Student: The target is the DUF3105 domain-containing protein from Terrabacteria group bacterium ANGP1: MWWVVAAALVVIAGGGWWAVSSRTAAQGGTTLGERVADEGREHVTIGTPIQYHAQPPASGSHFPSPLAPGVYPDGRPPGFWVHNLEHGYVVLVYKPPVSPALLDQFDAMERTFPKSKYGYAKLVVVPYAEMTHPFAALAWDWRLWLDAFDRQKVLAFYRAHVDRGPEDVP

The starting nanobody, numbered sequentially along its chain, is: EVQLVESGGGLVQAGGSLRLSCVASGISLDLGPVAWYRQPPGNERDWVATIYRDDTNYADSVKGRFTVSRDNAKNTLYLQMNSLEPEDTATYYCWDHPSGIWGQGTLVTVSS

Folding the sequences together gives this model.
């Protein structure tokens, strides 16, 4: 008798918990990425070796100068674009090599992305070889792994994170 | 040696026009976003207009009244300001993204 009542209560509680979990997962969507532990934001002299715990880094020590928005197929040290992340940029990193056709897609994406609150798209695209996935979209303390280039996923991540770095500046 | 110099500010009556210039030296203005900002008296610096790859963007408060342009041969950024209102009173600054450099500013005063 009493073990039948206990079974009914477990089913009801499990059903409620499952419904809450399903709503949280659905609201999480395809665009948010994961939080990455903050590694600080100290400026260091250009050329100083910087050790990051995350690969690619989503925060940490960086050079005093960020990059202009754009696509950088020749690469740039992370010390430059970690500064961009602090300014509320999104950085798309990719594992090299990539085709010239894909580089053209990166250029087209950068030219057509929505403007930040400062009248230009806060987007940088750079190679980063030391990754377990072919792509990552980065914002300050956030990372979205991608198994293939997907402009719409990068756009969704951009809209969620642009202008939301620790410094609200151009 | 690297600098941005704004000019063309002054006193103007509401409804009037001014053209601001920003001349760059030691850098080229065509390597990234370049923009106009303004700082009203006692307030923070506000974004006005940006040009990047000949794409122009404006703050809602100035859209349709102001036009940003660039002359690469003269290494000069312009802001044509029409239908000026007293709320446009501010010090106007140009900003070059690749260098991170601000100009010294030019004062615009719009009287009613």
């Amino acid at each position: 008798m009493w073990w039948v009542v206990a079974a009914a209560l477990v089913v009801i509680a499990g059903g409620g918990w499952w419904a809450v979990s399903s709503r949280t997962a659905a609201q999480g969507g395809t665009t948010l990425g994961e939080r990455v532990a903050d590694e600080g934001r100290e400026h260091v002299t250009i050329g100083t070796p910087i050790q990051y715990h995350a690969q690619p880094p989503a925060s940490g020590s960086h050079f005093p100068s960020p990059l202009a928005p754009g696509v950088y197929p020749d690469g740039r040290p992370p010390g430059f674009w970690v500064h961009n992340l602090e300014h509320g940029y999104v950085v798309l990193v990719y594992k090299p090599p990539v085709s010239p056709a894909l580089l053209d897609q990166f250029d087209a994406m950068e030219r057509t992305f929505p403007k930040s609150k400062y009248g230009y798209a806060k987007l940088v695209v750079v190679p980063y070889a030391e990754m377990t996935h072919p792509f990552a979209a980065l914002a300050w303390d956030w990372r979205l792994w991608l198994d293939a280039f997907d402009r719409q996923k990068v756009l969704a991540f951009y809209r969620a994170h642009v202008d939301r770095g620790p410094e609200d500046v151009p | 040696e690297v600098q941005l110099v704004e000019s063309g500010g002054g006193l103007v009556q509401a409804g009037g026009s001014l053209r601001l210039s920003c001349v760059a030296s030691g850098i080229s203005l065509d390597l990234g976003p370049v923009a106009w900002y303004r700082q009203p008296p006692g307030n923070e610096r506000d974004w006005v207009a940006t040009i990047y790859r000949d794409d122009t963007n404006y703050a809602d408060s100035v859209k349709g009244r102001f036009t940003v342009s660039r002359d690469n041969a003269k290494n000069t950024l312009y802001l044509q300001m029409n239908s000026l209102e007293p709320e446009d009173t501010a010090t106007y600054y140009c900003w070059d993204h690749p260098s991170g450099i601000w100009g010294q500013g030019t004062l615009v005063t719009v009287s009613s």

Tutor: All the structures and binding effects we discuss are predicted by computer, with none measured at the bench.

Student: Is it true that swapping the binder's Arg53 to Gln would leave binding unaffected?

Tutor: No, predicted binding drops. Arg53, in CDR2, forms a salt bridge with the target's Glu110, though it also lies against the like-charged Arg111. Neutral glutamine hydrogen bonds to Arg111, and the binder's Tyr52 gains a hydrogen bond to Glu110, but these apparently do not repay the lost charge pair. The starting design remains our reference, the best so far.

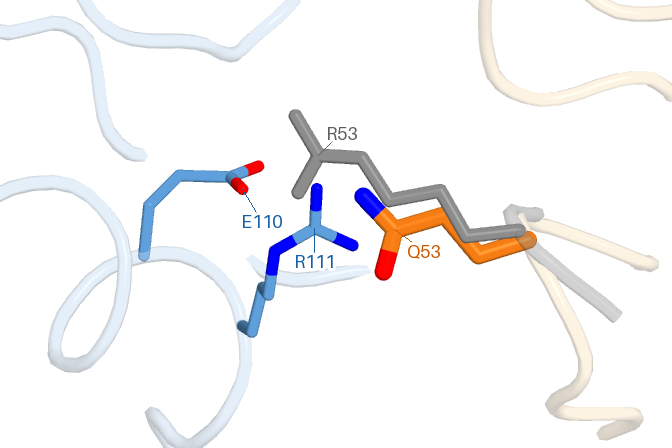
Arg53 to Gln is shown with the old side chain in gray, the new one in orange, and target residues Glu110 and Arg111 in blue. Here and below, any dashes link polar atoms that lie close in one sampled model; the description keeps to bonds found in a majority of the models.

Student: Would Thr50 to Asp be a step backward for this binder?

Tutor: Yes, modelled binding worsens sharply. In CDR2, Thr50 hydrogen bonds to the backbone of the target's Tyr118 and rests against Gly119 and Tyr120. The variant has no reliable placement, so I can only infer that a charge is costly in this close-fitting spot. Thr50 stays.

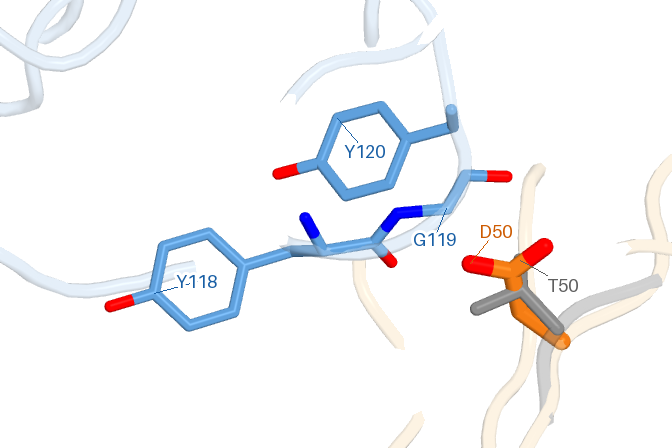
Thr50 to Asp is laid onto the earlier design's pose, beside target residues Tyr118, Gly119 and Tyr120.

Student: Does Pro98 to Leu make this a weaker binder?

Tutor: No, it is predicted to be a stronger one. Pro98, in CDR3, only grazes the target's Ala68, whereas leucine settles against both Leu67 and Ala68. The binder's His97 also gains contact with target Pro66, while losing a hydrogen bond to Tyr120. The added nonpolar contact probably explains the gain, and this variant becomes the reference.

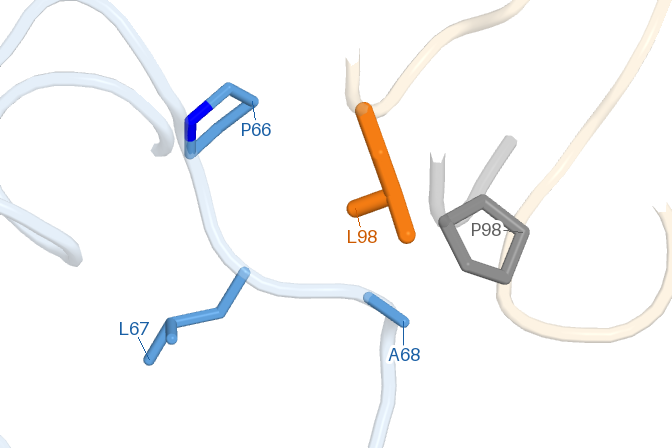
Pro98 to Leu is shown with target residues Pro66, Leu67 and Ala68.

Student: How do Leu31 to Val, Pro33 to Ile and Ala35 to Met together affect affinity?

Tutor: Computed affinity decreases greatly. All three lie in CDR1. Pro33 sits against the target's Pro69 and Tyr120, while Leu31 and Ala35 just brush target Ala68 and Pro170, respectively. Larger side chains at 33 and 35 may crowd the interface, but no dependable complex emerges and no single swap can be blamed. None is kept.

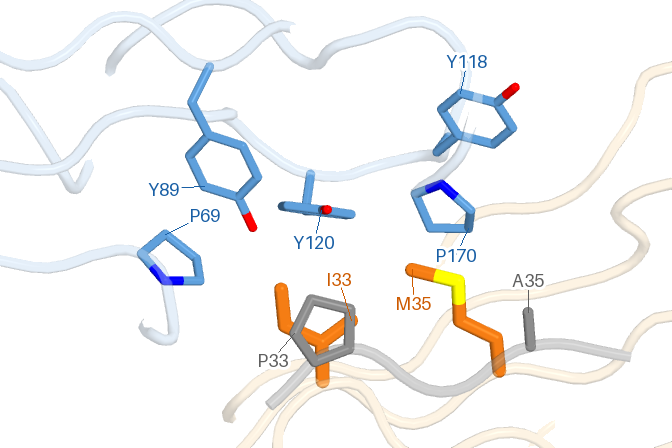
Pro33 to Ile and Ala35 to Met are shown with target residues Pro69, Tyr89, Tyr118, Tyr120 and Pro170.

Student: Is binding preserved in the Gly32 to Tyr variant?

Tutor: No, it is predicted to be reduced. This CDR1 glycine hardly reaches the target's Ala68. Tyrosine lies against Leu67 and Ala68, but the binder's Leu98 loses its own contact with Ala68. The ring seems to compete for a surface that is already covered, so the reference keeps glycine.

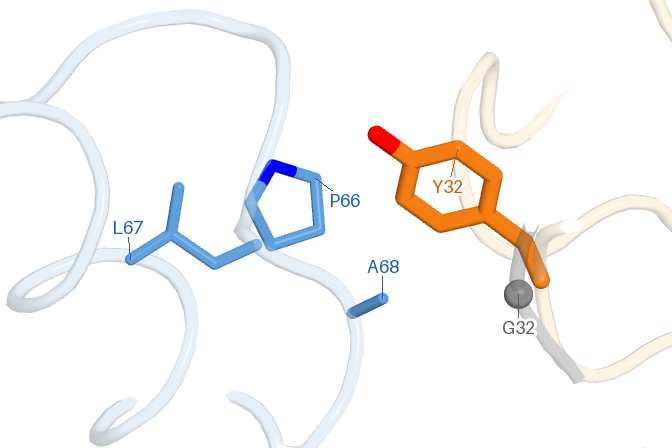
Gly32 to Tyr is shown with target residues Pro66, Leu67 and Ala68.

Student: Does Tyr52 to Lys weaken binding?

Tutor: Yes, severely, according to the prediction. Tyr52, in CDR2, hydrogen bonds to the backbone of the target's Pro69 and leans on Pro69 and Tyr120. The lysine variant cannot be placed with confidence. A flexible, charged chain is presumably a poor substitute for a ring against those two rings, and the swap is dropped.

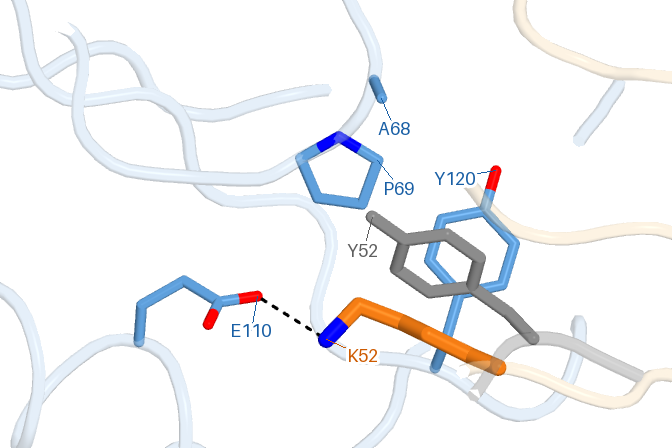
Tyr52 to Lys is shown with target residues Ala68, Pro69, Glu110 and Tyr120.

Student: Is it true that Arg53 to Val would leave binding unaffected?

Tutor: No, binding is expected to drop. In the current reference, Arg53 pairs with the target's Glu110, hydrogen bonds to the Pro69 backbone and touches Arg111. Short, nonpolar valine makes no lasting contact. Both glutamine and valine give up the salt bridge and fare worse, which suggests that it matters. Arg53 stays.

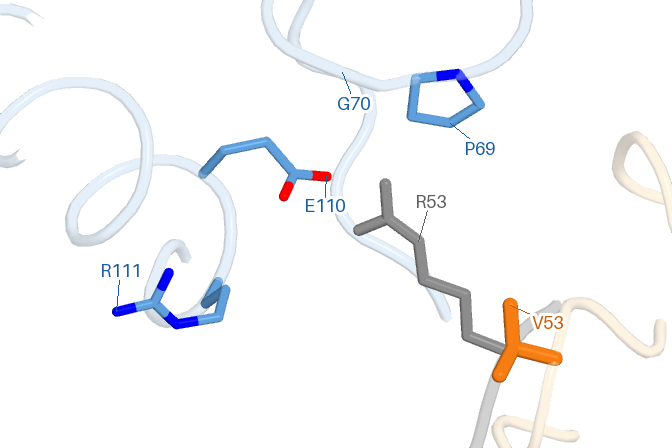
Arg53 to Val is shown with target residues Pro69, Gly70, Glu110 and Arg111.

Student: Would His97 to Met be a step backward?

Tutor: No, it is a large step forward in predicted binding. His97, in CDR3, touches the target's Pro66 and Tyr89, and hydrogen bonds to Tyr89 and the backbones of Leu67 and Pro170. Methionine keeps the packing against Pro66 and Tyr89 with none of those bonds, so the contacts alone do not explain the gain. Perhaps a flexible, nonpolar chain fits better and costs less to remove from water. Met97 joins Leu98 in the reference.

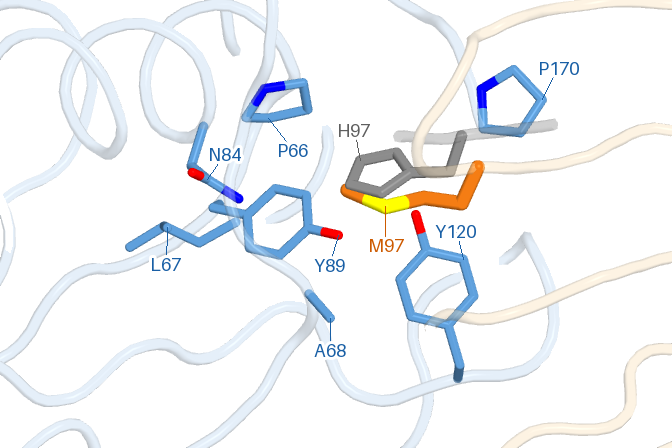
His97 to Met is shown with target residues including Pro66, Leu67, Tyr89 and Pro170.

Student: Do Leu31 to Val, Pro33 to Leu and Asn57 to Tyr together make this a weaker binder?

Tutor: Yes, a far weaker one as modelled. Beforehand, Leu31 skims the target's Ala68 and Pro33 meets its Pro69 and Tyr120. Asn57, in CDR2, touches target Lys115 and Gly119, hydrogen bonding to the latter's backbone. The variant gives no trustworthy arrangement to inspect. Both combinations that replace Pro33 do badly, but both also change Leu31, so the cause is unresolved. The reference stands.

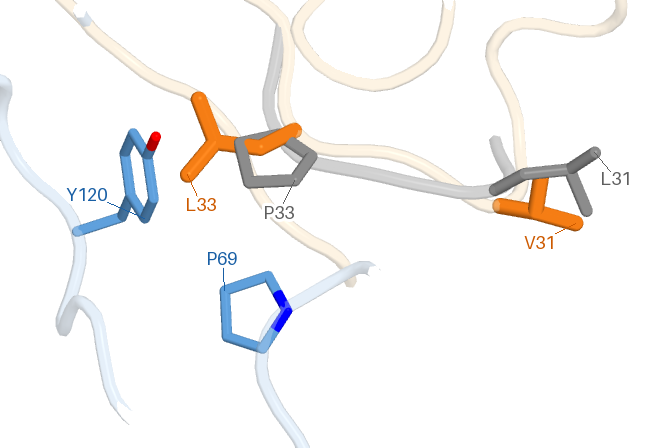
Pro33 to Leu and Leu31 to Val are laid onto the earlier design's pose, beside target residues Pro69 and Tyr120.

Student: What is the effect of Trp95 to Phe on affinity?

Tutor: There is no discernible effect on computed affinity. Either ring at this CDR3 position rests on the target's Pro170, although with phenylalanine the binder's Met97 loses contact with target Pro66. The smaller aromatic appears sufficient but offers no advantage, so Trp95 remains.

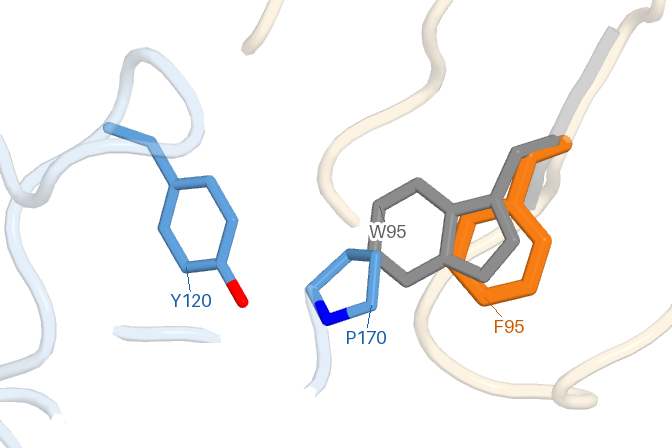
Trp95 to Phe is shown with target residues Tyr120 and Pro170.

Student: Is binding preserved in the Tyr52 to Leu variant?

Tutor: No, predicted binding is reduced. Leucine still lies against the target's Pro69 but cannot make tyrosine's hydrogen bond to that backbone. The loss is milder than with lysine, plausibly because some nonpolar packing survives. The reference keeps tyrosine.

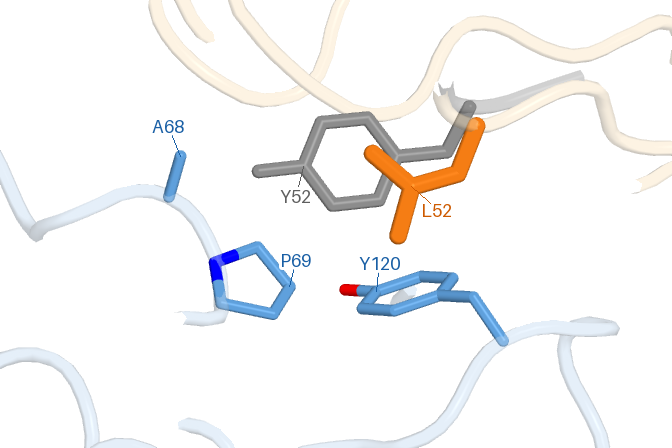
Tyr52 to Leu is shown with target residues Ala68, Pro69 and Tyr120.

Student: Does Tyr52 to Ser weaken binding?

Tutor: Yes, the modelled loss is large. Tyrosine's packing and hydrogen bond at the target's Pro69 both disappear, serine finds no stable partner, and the binder shifts on the target. Serine has a hydroxyl too, but seemingly lacks the reach and bulk needed here. This swap is also discarded.

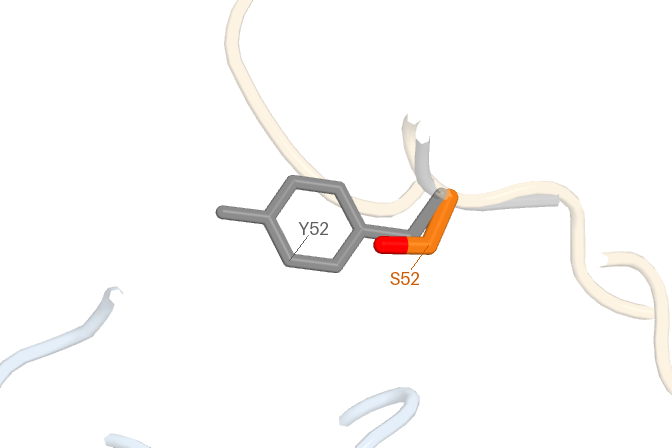
Tyr52 to Ser is shown with the old binder laid onto the new pose and no target residue near enough to draw.

Student: Is it true that combining Tyr52 to Trp, Asp55 to Leu and Gly100 to Asp would leave binding unaffected?

Tutor: No, predicted binding rises. Tryptophan loses the hydrogen bond to the target's Pro69 but spreads across Ala68, Pro69 and Tyr120. Position 55, in CDR2, trades a salt bridge with target Lys115 for leucine's contact with Tyr120. In CDR3, Asp100 just grazes target Pro64, where glycine has no steady contact. Broader nonpolar coverage around Tyr120 is a plausible reason, though this round cannot separate the swaps. All three enter the reference.

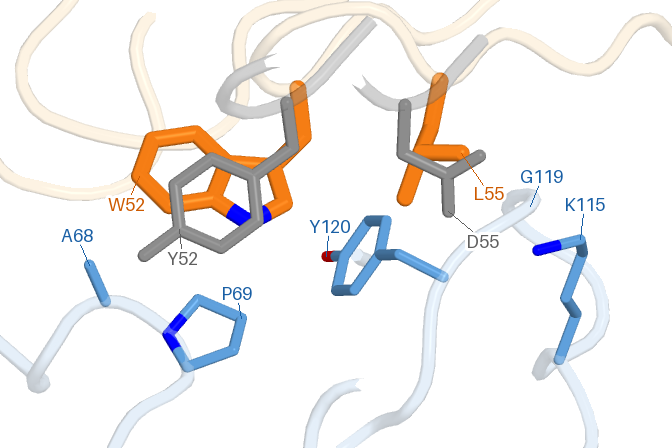
Tyr52 to Trp and Asp55 to Leu are shown with target residues Ala68, Pro69, Lys115, Gly119 and Tyr120.

Student: Would Pro33 to Arg be a step backward?

Tutor: Yes, computed binding worsens greatly. Proline nestles against the target's Pro69 and Tyr120, and with arginine no convincing complex forms. Here Pro33 changes alone, so the loss belongs to this position. Together with the isoleucine and leucine rounds, it suggests that the site suits a compact, rigid residue. Pro33 stays.

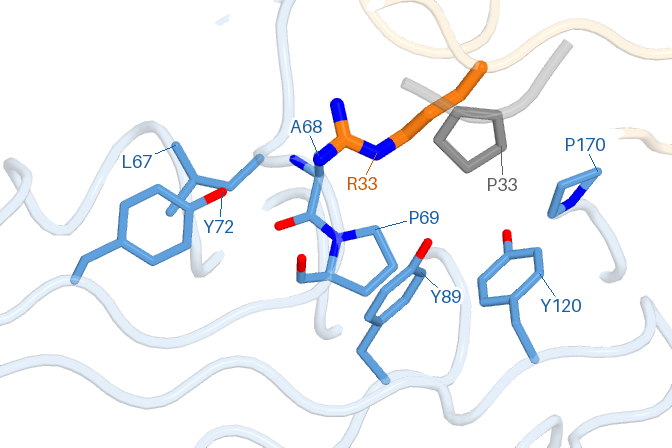
Pro33 to Arg is laid onto the earlier design's pose, among target residues including Pro69, Tyr89 and Tyr120.

Student: Does Gly32 to Trp make this a weaker binder?

Tutor: Yes, it is predicted to be much weaker. Glycine makes only glancing contact with the target's Ala68, and the tryptophan variant's placement is uncertain. Since tyrosine hurts and the larger tryptophan hurts more, crowding is a reasonable guess, though the loop may also need glycine's flexibility. The reference is unchanged.

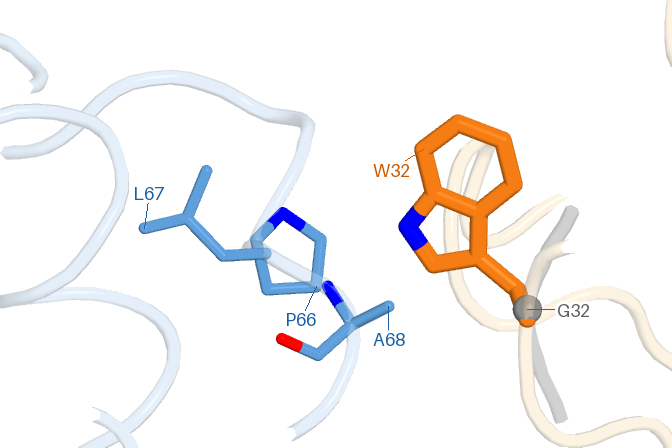
Gly32 to Trp is shown with target residues Pro66, Leu67 and Ala68.

Student: Which design comes out best overall?

Tutor: The one carrying Tyr52 to Trp, Asp55 to Leu, His97 to Met, Pro98 to Leu and Gly100 to Asp. It is predicted to bind far better than the start, with a confidently modelled interface.

Its sequence is: EVQLVESGGGLVQAGGSLRLSCVASGISLDLGPVAWYRQPPGNERDWVATIWRDLTNYADSVKGRFTVSRDNAKNTLYLQMNSLEPEDTATYYCWDMLSDIWGQGTLVTVSS

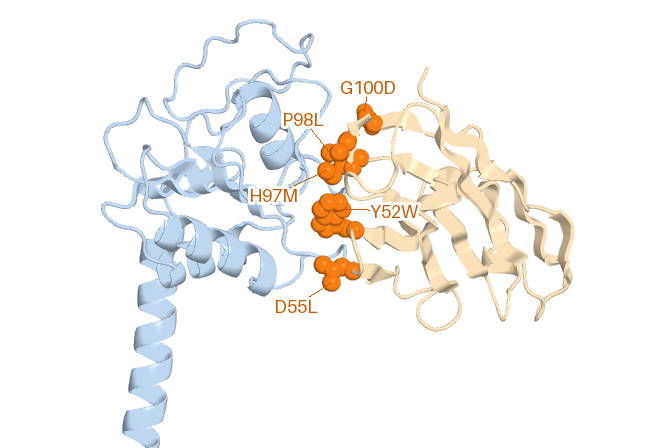
The whole final complex is shown with the target in pale blue, the binder in pale orange, and side chains that differ from the start as orange spheres.

Student: So what does this target want from a binder?

Tutor: The predictions favor nonpolar side chains against its proline- and tyrosine-rich loops. In CDR3, that means methionine at 97 against the target's Pro66, Tyr89 and Pro170, leucine at 98 over Leu67 and Ala68, and an aromatic ring at 95 on Pro170. In CDR2, they favor a large aromatic at 52 on target Pro69, with tryptophan there and leucine at 55 both reaching Tyr120, although those two are only assessed together with Asp100.

Around these, the binder's Arg53 supplies a positive charge for target Glu110. Its Thr50, Asn57 and framework Trp47 all meet target Tyr118, and Asn57 also hydrogen bonds to the Lys117 backbone.

The predictions argue against bulky rings in place of the binder's Gly32, larger residues in place of Pro33, a negative charge at 50, a small or charged side chain at 52, and giving up the salt bridge at 53.